# Shaping a minibinder for an Andreprevotia antitoxin-like protein

The target is an Andreprevotia protein containing an antitoxin Xre/MbcA/ParS-like toxin-binding domain, and the sequence used here may be only one domain of it. The binding site is helical, with leucines, methionine and alanines lying among polar and charged side chains.

Target sequence: MAHHLKILRIAQELDEQLADQPELRAELMMLAENAPHELLPWLNVVEHAESVLGDLHSAVAWFRNPESTLNGATPASLLYQPDGVELAQTILTKMQQKKRF

Starting binder, 86 residues: SKEEQKQEIIEKVKELKAKVEKRNSEGRDKVVEYFGIVIDKLEAGATVEDVLPLLVAALMFVAFYEPKKLKDMANEIINLLMEALR

The predicted pose of the binder on its target:
Amino acid sequence: MAHHLKILRIAQELDEQLADQPELRAELMMLAENAPHELLPWLNVVEHAESVLGDLHSAVAWFRNPESTLNGATPASLLYQPDGVELAQTILTKMQQKKRF
Amino acid sequence: SKEEQKQEIIEKVKELKAKVEKRNSEGRDKVVEYFGIVIDKLEAGATVEDVLPLLVAALMFVAFYEPKKLKDMANEIINLLMEALR
């Protein structure tokens, strides 16, 4: 229930929020065109990253930069992996838990 | 009621689909295809939740590639979805 509402609110604002984020915009549209059932899970990843990191700019920075738990690969590379959503959410959950301590 | 909310969503999706069909925009054919499937499934008894992935995908194409008037129609549908899923 509640996560659908958050995702829908994000979707409603994405054109404006992604105006200066052309790579993420293109990646989300690639999902919408080629794997529409993966779109909502990946929007949920974006929402989770925004929540953990404070804003969309920080979430995109995380998505684009080398991630140590991925041996230097970027979280963006997970778009092309079958367990990519699960791995991305695991990283974010661990970051969230670390901030609490 | 839930059935009235679903019927309103169907009507608005049909209206937006008809306008997108007349466009020459990026993703037009995907939007028309997805909206068609959504309408058919909802009229056959599917829930809003069942069609949400395709519906959101089409609405994002509209949000990214269509002029403001059609973007506003897509946002109206998102508002209806939020009410229906509440």

The binder lays helix 3 across the target's L40, P36, A32 and M29. Helix 4 runs past the target's L5, L8, Q12 and D15, while helix 2 reaches E33 and P36.

All structures and outcomes here are computer predictions of binding, and none is a measurement. Each step makes one or two swaps in the working design, the best binder so far, and is judged against it.

## Helix 3 and the patch around target L8

The first step swaps P to V at position 53, and the modelled interface deteriorates. This proline, early in helix 3, rests against the target's H37. Valine reaches P36 and L40 as well, but the binder's Y34, L52 and M60 lose touch with target P36, L40 and L14, respectively. A branched side chain here may make its own contacts at its neighbours' expense.

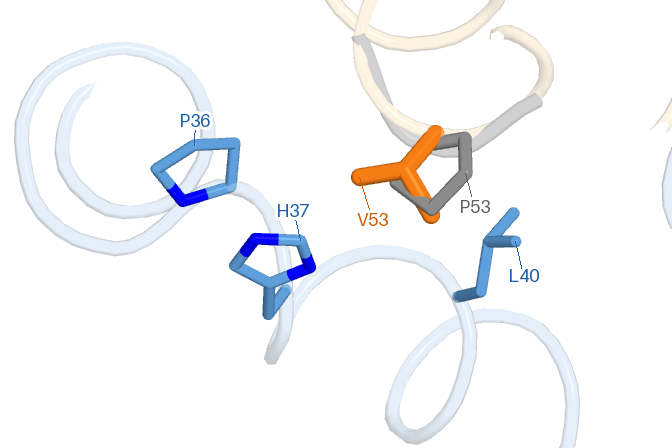
P to V at position 53 beside target P36, H37 and L40, with the old side chain gray, the new one orange and target residues blue. The close-ups each come from a single predicted structure, whose polar contacts are dashed; the text counts only contacts that most of the models share.

Step 2 pairs L to Q at position 52 with F to W at position 61, both in helix 3. The modelled interface deteriorates sharply. Leucine lies against the target's H4 and L40, whereas polar glutamine only grazes L40. Tryptophan keeps phenylalanine's partners, target M29, A32 and E33, but the binder's I78 and N79 let go of target Q12. Either swap could be responsible.

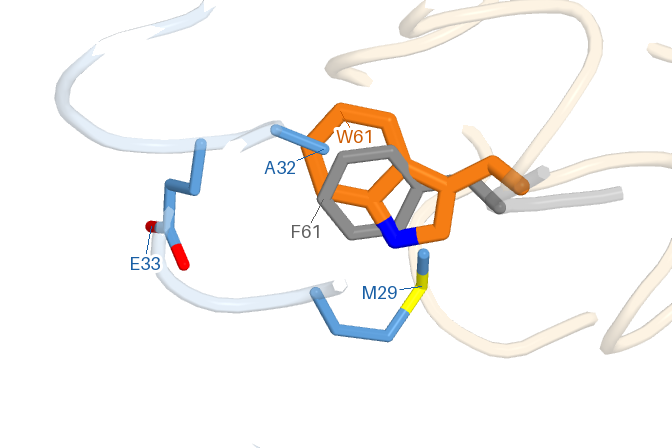
F to W at position 61, with target M29, A32 and E33.

With L to F at position 81, in helix 4, the modelled interface deteriorates. Leucine sits against the target's L8, while phenylalanine finds no lasting partner. The binder's M82 also leaves L8, and its N79 loses a hydrogen bond to target Q12. The rigid ring is just as hydrophobic, so shape is the likely problem.

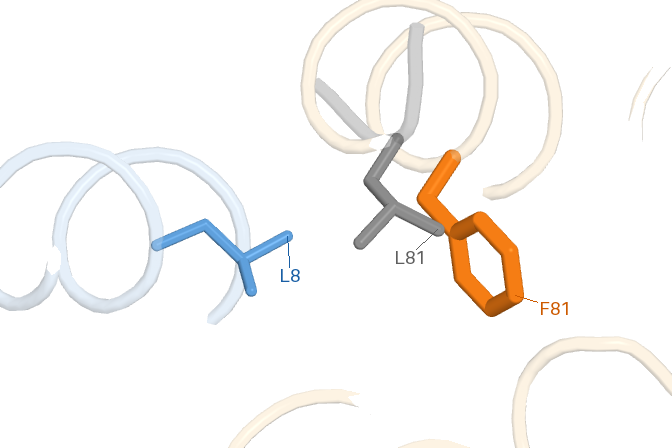
L to F at position 81, next to target L8.

Step 4 tries P to I at position 53, and the modelled interface deteriorates severely. The model cannot place this binder with confidence, so no new contacts can be compared with proline's touch on target H37. Taken with valine, the result suggests little room for a branched side chain.

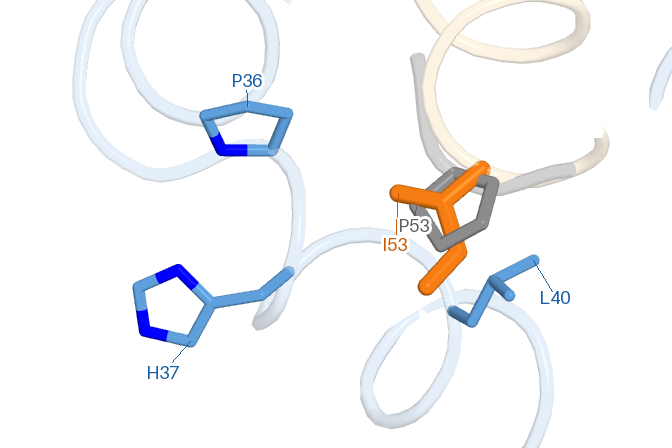
P to I at position 53, shown with target P36, H37 and L40.

Step 5 combines P to A at position 53 with L to I at position 54. The modelled interface improves. Alanine keeps the contact with target H37 and adds L40, while isoleucine meets target P36 as leucine did. Elsewhere the binder's F64 gains target L28 and its M82 gains R9, although N75 loses some contact with Q12.

Alanine is small and favors helices, which may let helix 3 settle against the target, but neither swap is tested alone. Both are carried into the working design.

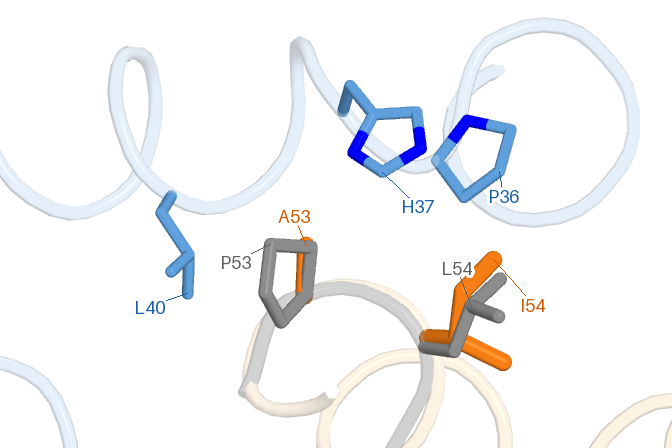
P to A at position 53 and L to I at position 54, with target P36, H37 and L40.

## Helix 2 and the surface around target Q12 and R25

After A to S at position 44, the modelled interface is essentially unchanged. Neither side chain at this helix 2 position makes a lasting contact with the target, so the added hydroxyl has no evident partner there. The working design keeps alanine.

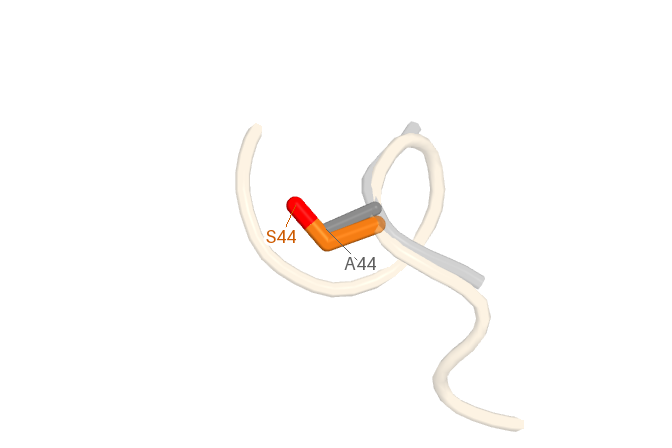
A to S at position 44, with no target residue near enough to be drawn.

Step 7 makes two swaps, A to P at position 63 and L to V at position 81, and the modelled interface deteriorates greatly. Proline, like alanine, only brushes the target's D15, but it lacks the backbone NH needed in mid-helix and could distort helix 3. In keeping with that, the binder's M60, F61 and F64 lose target M29, E33 and L14, respectively. The shorter valine also hardly reaches target L8, so both swaps may contribute.

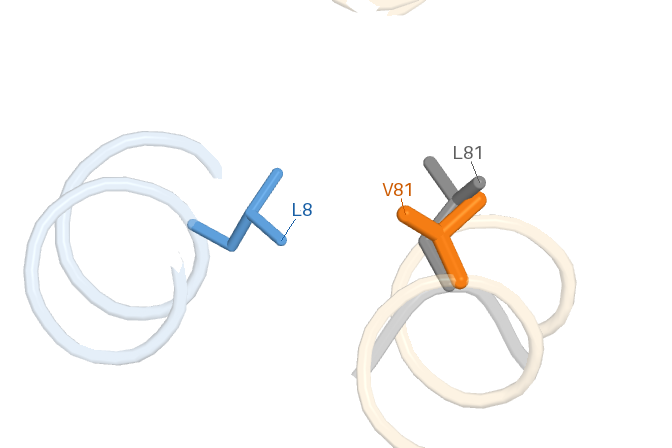
L to V at position 81, beside target L8.

Swapping I to T at position 78 leaves the modelled interface about level. Both side chains lie against the target's L8 and Q12 from helix 4. Threonine keeps isoleucine's branching near the backbone, and its mixed polar and nonpolar character plausibly suits a spot between a leucine and a glutamine. With no clear gain, isoleucine stays.

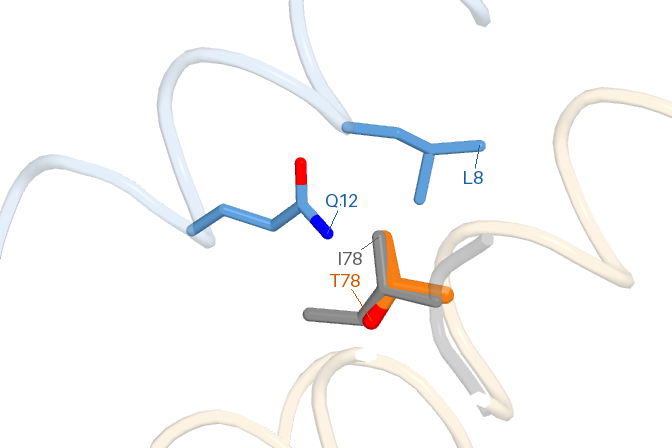
I to T at position 78, with target L8 and Q12.

In step 9, F to V at position 64 comes with L to F at position 81. The modelled interface deteriorates steeply. The binder's F64 spreads across target L14, D15, L18, R25, L28 and M29, and makes a backbone hydrogen bond with R25. Valine retains only the side-by-side contact with R25 and M29. Phenylalanine at 81, already unfavorable alone in step 3, scarcely meets target L8, so the loss cannot be assigned wholly to position 64.

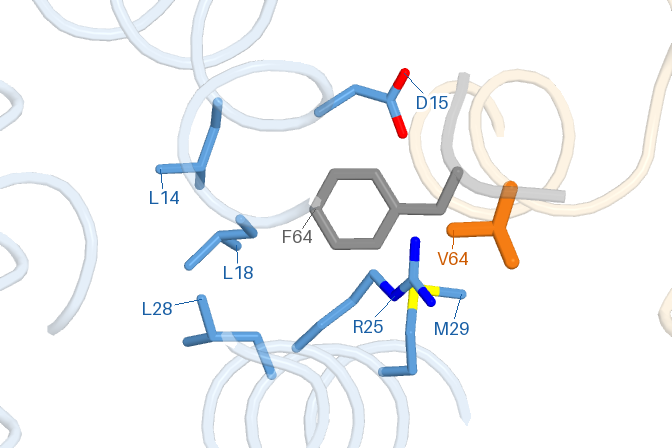
F to V at position 64, among target L14, D15, L18, R25, L28 and M29.

Step 10 swaps F to L at position 64 on its own, and the modelled interface deteriorates by a wide margin. Leucine still touches the target's D15, R25 and M29, but loses L14, L18, L28 and the hydrogen bond with R25. Being hydrophobic is apparently not enough here: the pocket seems to need the reach and breadth of the ring.

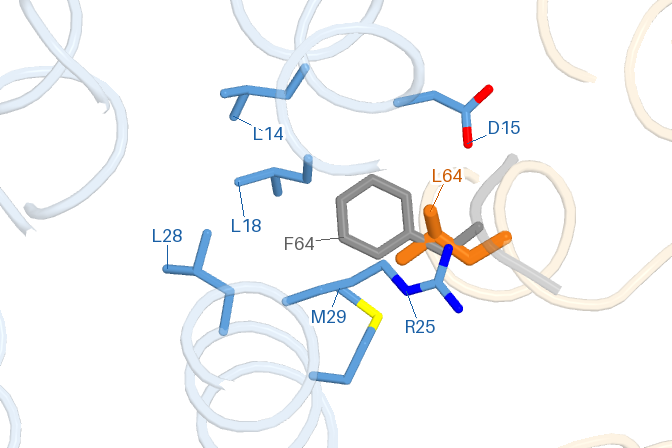
F to L at position 64, among target L14, D15, L18, R25, L28 and M29.

When N to Q at position 75 is tried, the modelled interface deteriorates heavily. Asparagine in helix 4 forms a backbone hydrogen bond with the target's Q12, which glutamine only skims. The binder's F64 also loses target L28. Both side chains carry an amide, so the extra methylene probably spoils a close fit. Hydrogen bonds depend on distance and direction as well as chemistry.

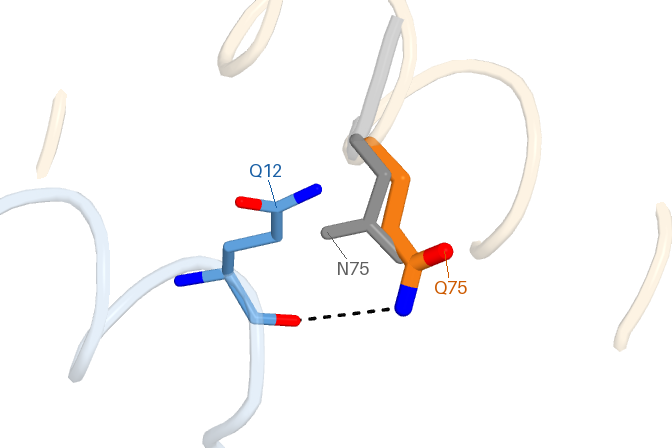
N to Q at position 75, next to target Q12.

Step 12 joins I to L at position 54 with K to I at position 71, and the modelled interface deteriorates markedly. Leucine meets target P36 just as isoleucine does. The binder's K71, in helix 4, forms a salt bridge with target D15, though it also lies near the like-charged R25. Isoleucine there has no stable target contact, and the binder's M60 loses target A11 and L43. The missing salt bridge is the likelier cause, although the swaps are not separated.

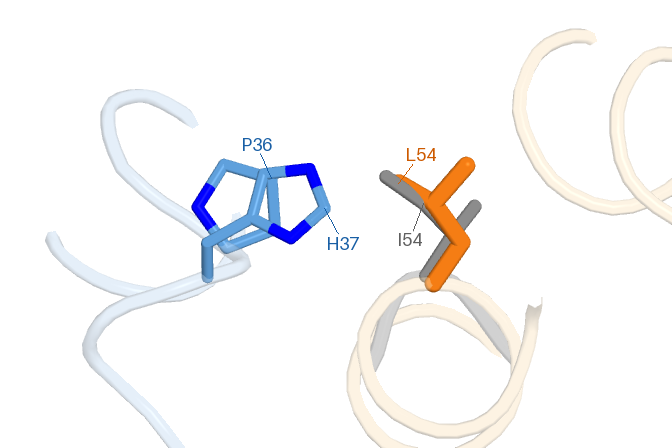
I to L at position 54, with target P36 and H37.

## The early part of helix 3

Step 13 swaps L to V at position 52, and the modelled interface deteriorates. Leucine spans the target's H4 and L40, while valine holds only L40. The shorter side chain seems unable to bridge the two.

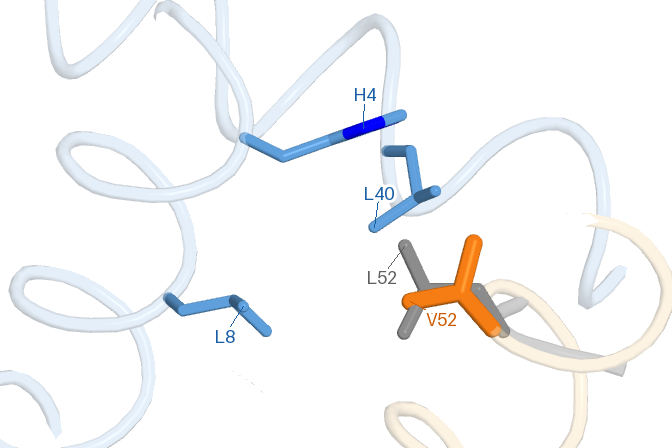
L to V at position 52, with target H4, L8 and L40.

The modelled interface deteriorates with I to P at position 54. Isoleucine rests against the target's P36, and proline makes only glancing contact. It offers less outward reach and removes a backbone NH from helix 3, either of which could explain the result.

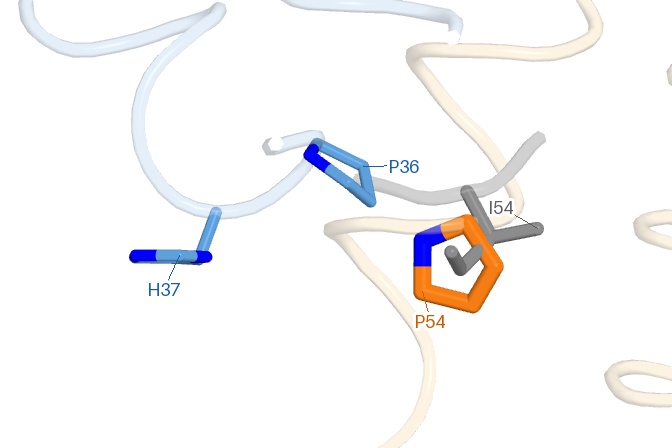
I to P at position 54, beside target P36 and H37.

Step 15 brings L to I at position 52 together with L to Y at position 81. The modelled interface deteriorates drastically. Isoleucine keeps target H4 but loses L40, and tyrosine hardly touches target L8. The binder's V56 trades target L40 for L8, while F64 and Y65 lose L28 and M29, suggesting a shift of helix 3. The swaps' separate effects are unknown, but each loses a contact that leucine makes.

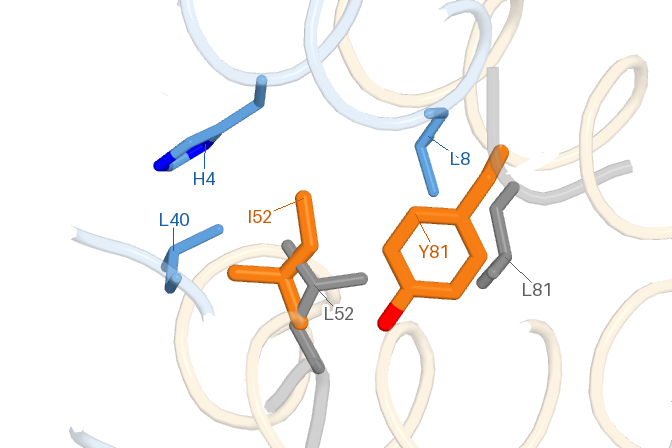
L to I at position 52 and L to Y at position 81, with target H4, L8 and L40.

## Around target E33

Step 16 swaps F to K at position 61, and the modelled interface improves. Phenylalanine lies against the target's M29, A32 and E33. Lysine keeps the contacts with M29 and A32 and forms a salt bridge with E33, although the binder's M60 loses M29. Its hydrocarbon stem can cover nonpolar surface while its charged tip meets the glutamate, which probably explains the gain. K61 joins the working design.

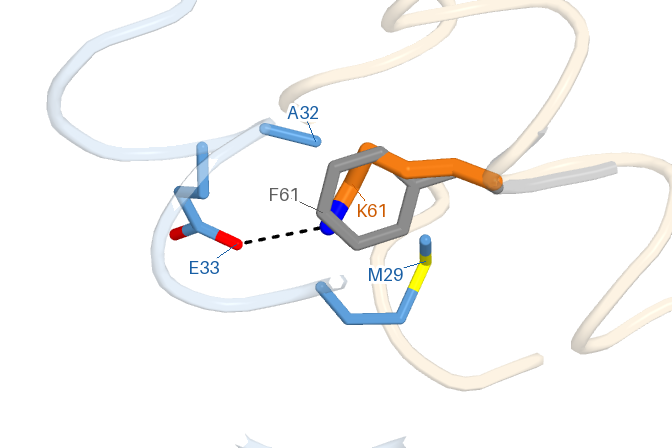
F to K at position 61, with target M29, A32 and E33.

Step 17 couples K to D at position 30 with I to T at position 78, and the modelled interface deteriorates. The binder's K30, in helix 2, lies against target E33. Aspartate stays in contact but sets one negative charge beside another. Threonine keeps target L8 and Q12 and made little difference alone in step 8, so charge repulsion at position 30 is the more probable cause.

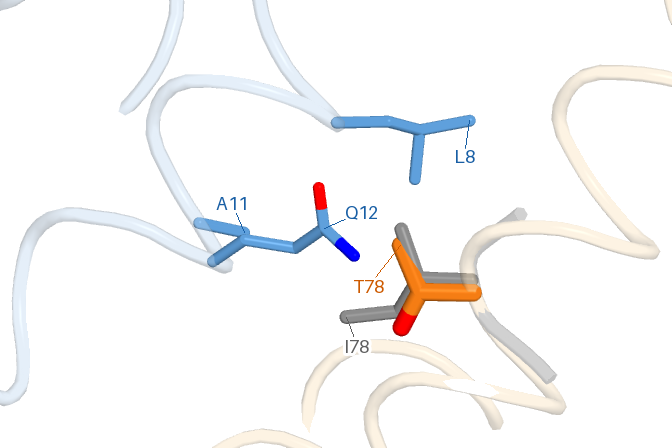
I to T at position 78, with target L8, A11 and Q12.

## The whole interface

The best design overall comes from step 16 and differs from the start at A53, I54 and K61. Its modelled interface is greatly improved over the starting one and is predicted with confidence.

Final binder: SKEEQKQEIIEKVKELKAKVEKRNSEGRDKVVEYFGIVIDKLEAGATVEDVLAILVAALMKVAFYEPKKLKDMANEIINLLMEALR

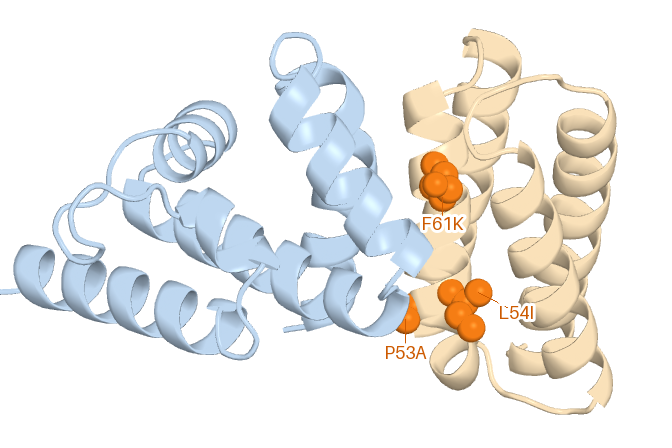
The whole final complex, with the target pale blue, the binder pale orange and side chains that differ from the start as orange spheres.

For this target, the predictions favor a close nonpolar fit along helix 3. Phenylalanine at binder position 64 fills the pocket lined by target L14, L18, R25, L28 and M29, where smaller side chains lose contacts. The binder's M60 lies against target A11, L14, L39 and L43, though it is never varied. Leucine is preferred at 52, spanning target H4 and L40, and at 81 in helix 4, against target L8. Alanine at 53 is favored together with isoleucine at 54, although I54 is not among the final model's steady contacts.

Around these, the predictions favor well-placed polar partners: lysine at 61 for target E33, asparagine at 75 for target Q12, and probably lysine at 71 for target D15. Position 78 tolerates isoleucine or threonine, and position 44 alanine or serine.

The predictions argue against valine or isoleucine at 53, shorter side chains at 52 and 64, rings at 81, glutamine at 75 and proline at 54. On the evidence of paired swaps only, they also discourage proline at 63 and a negative charge beside the target's E33.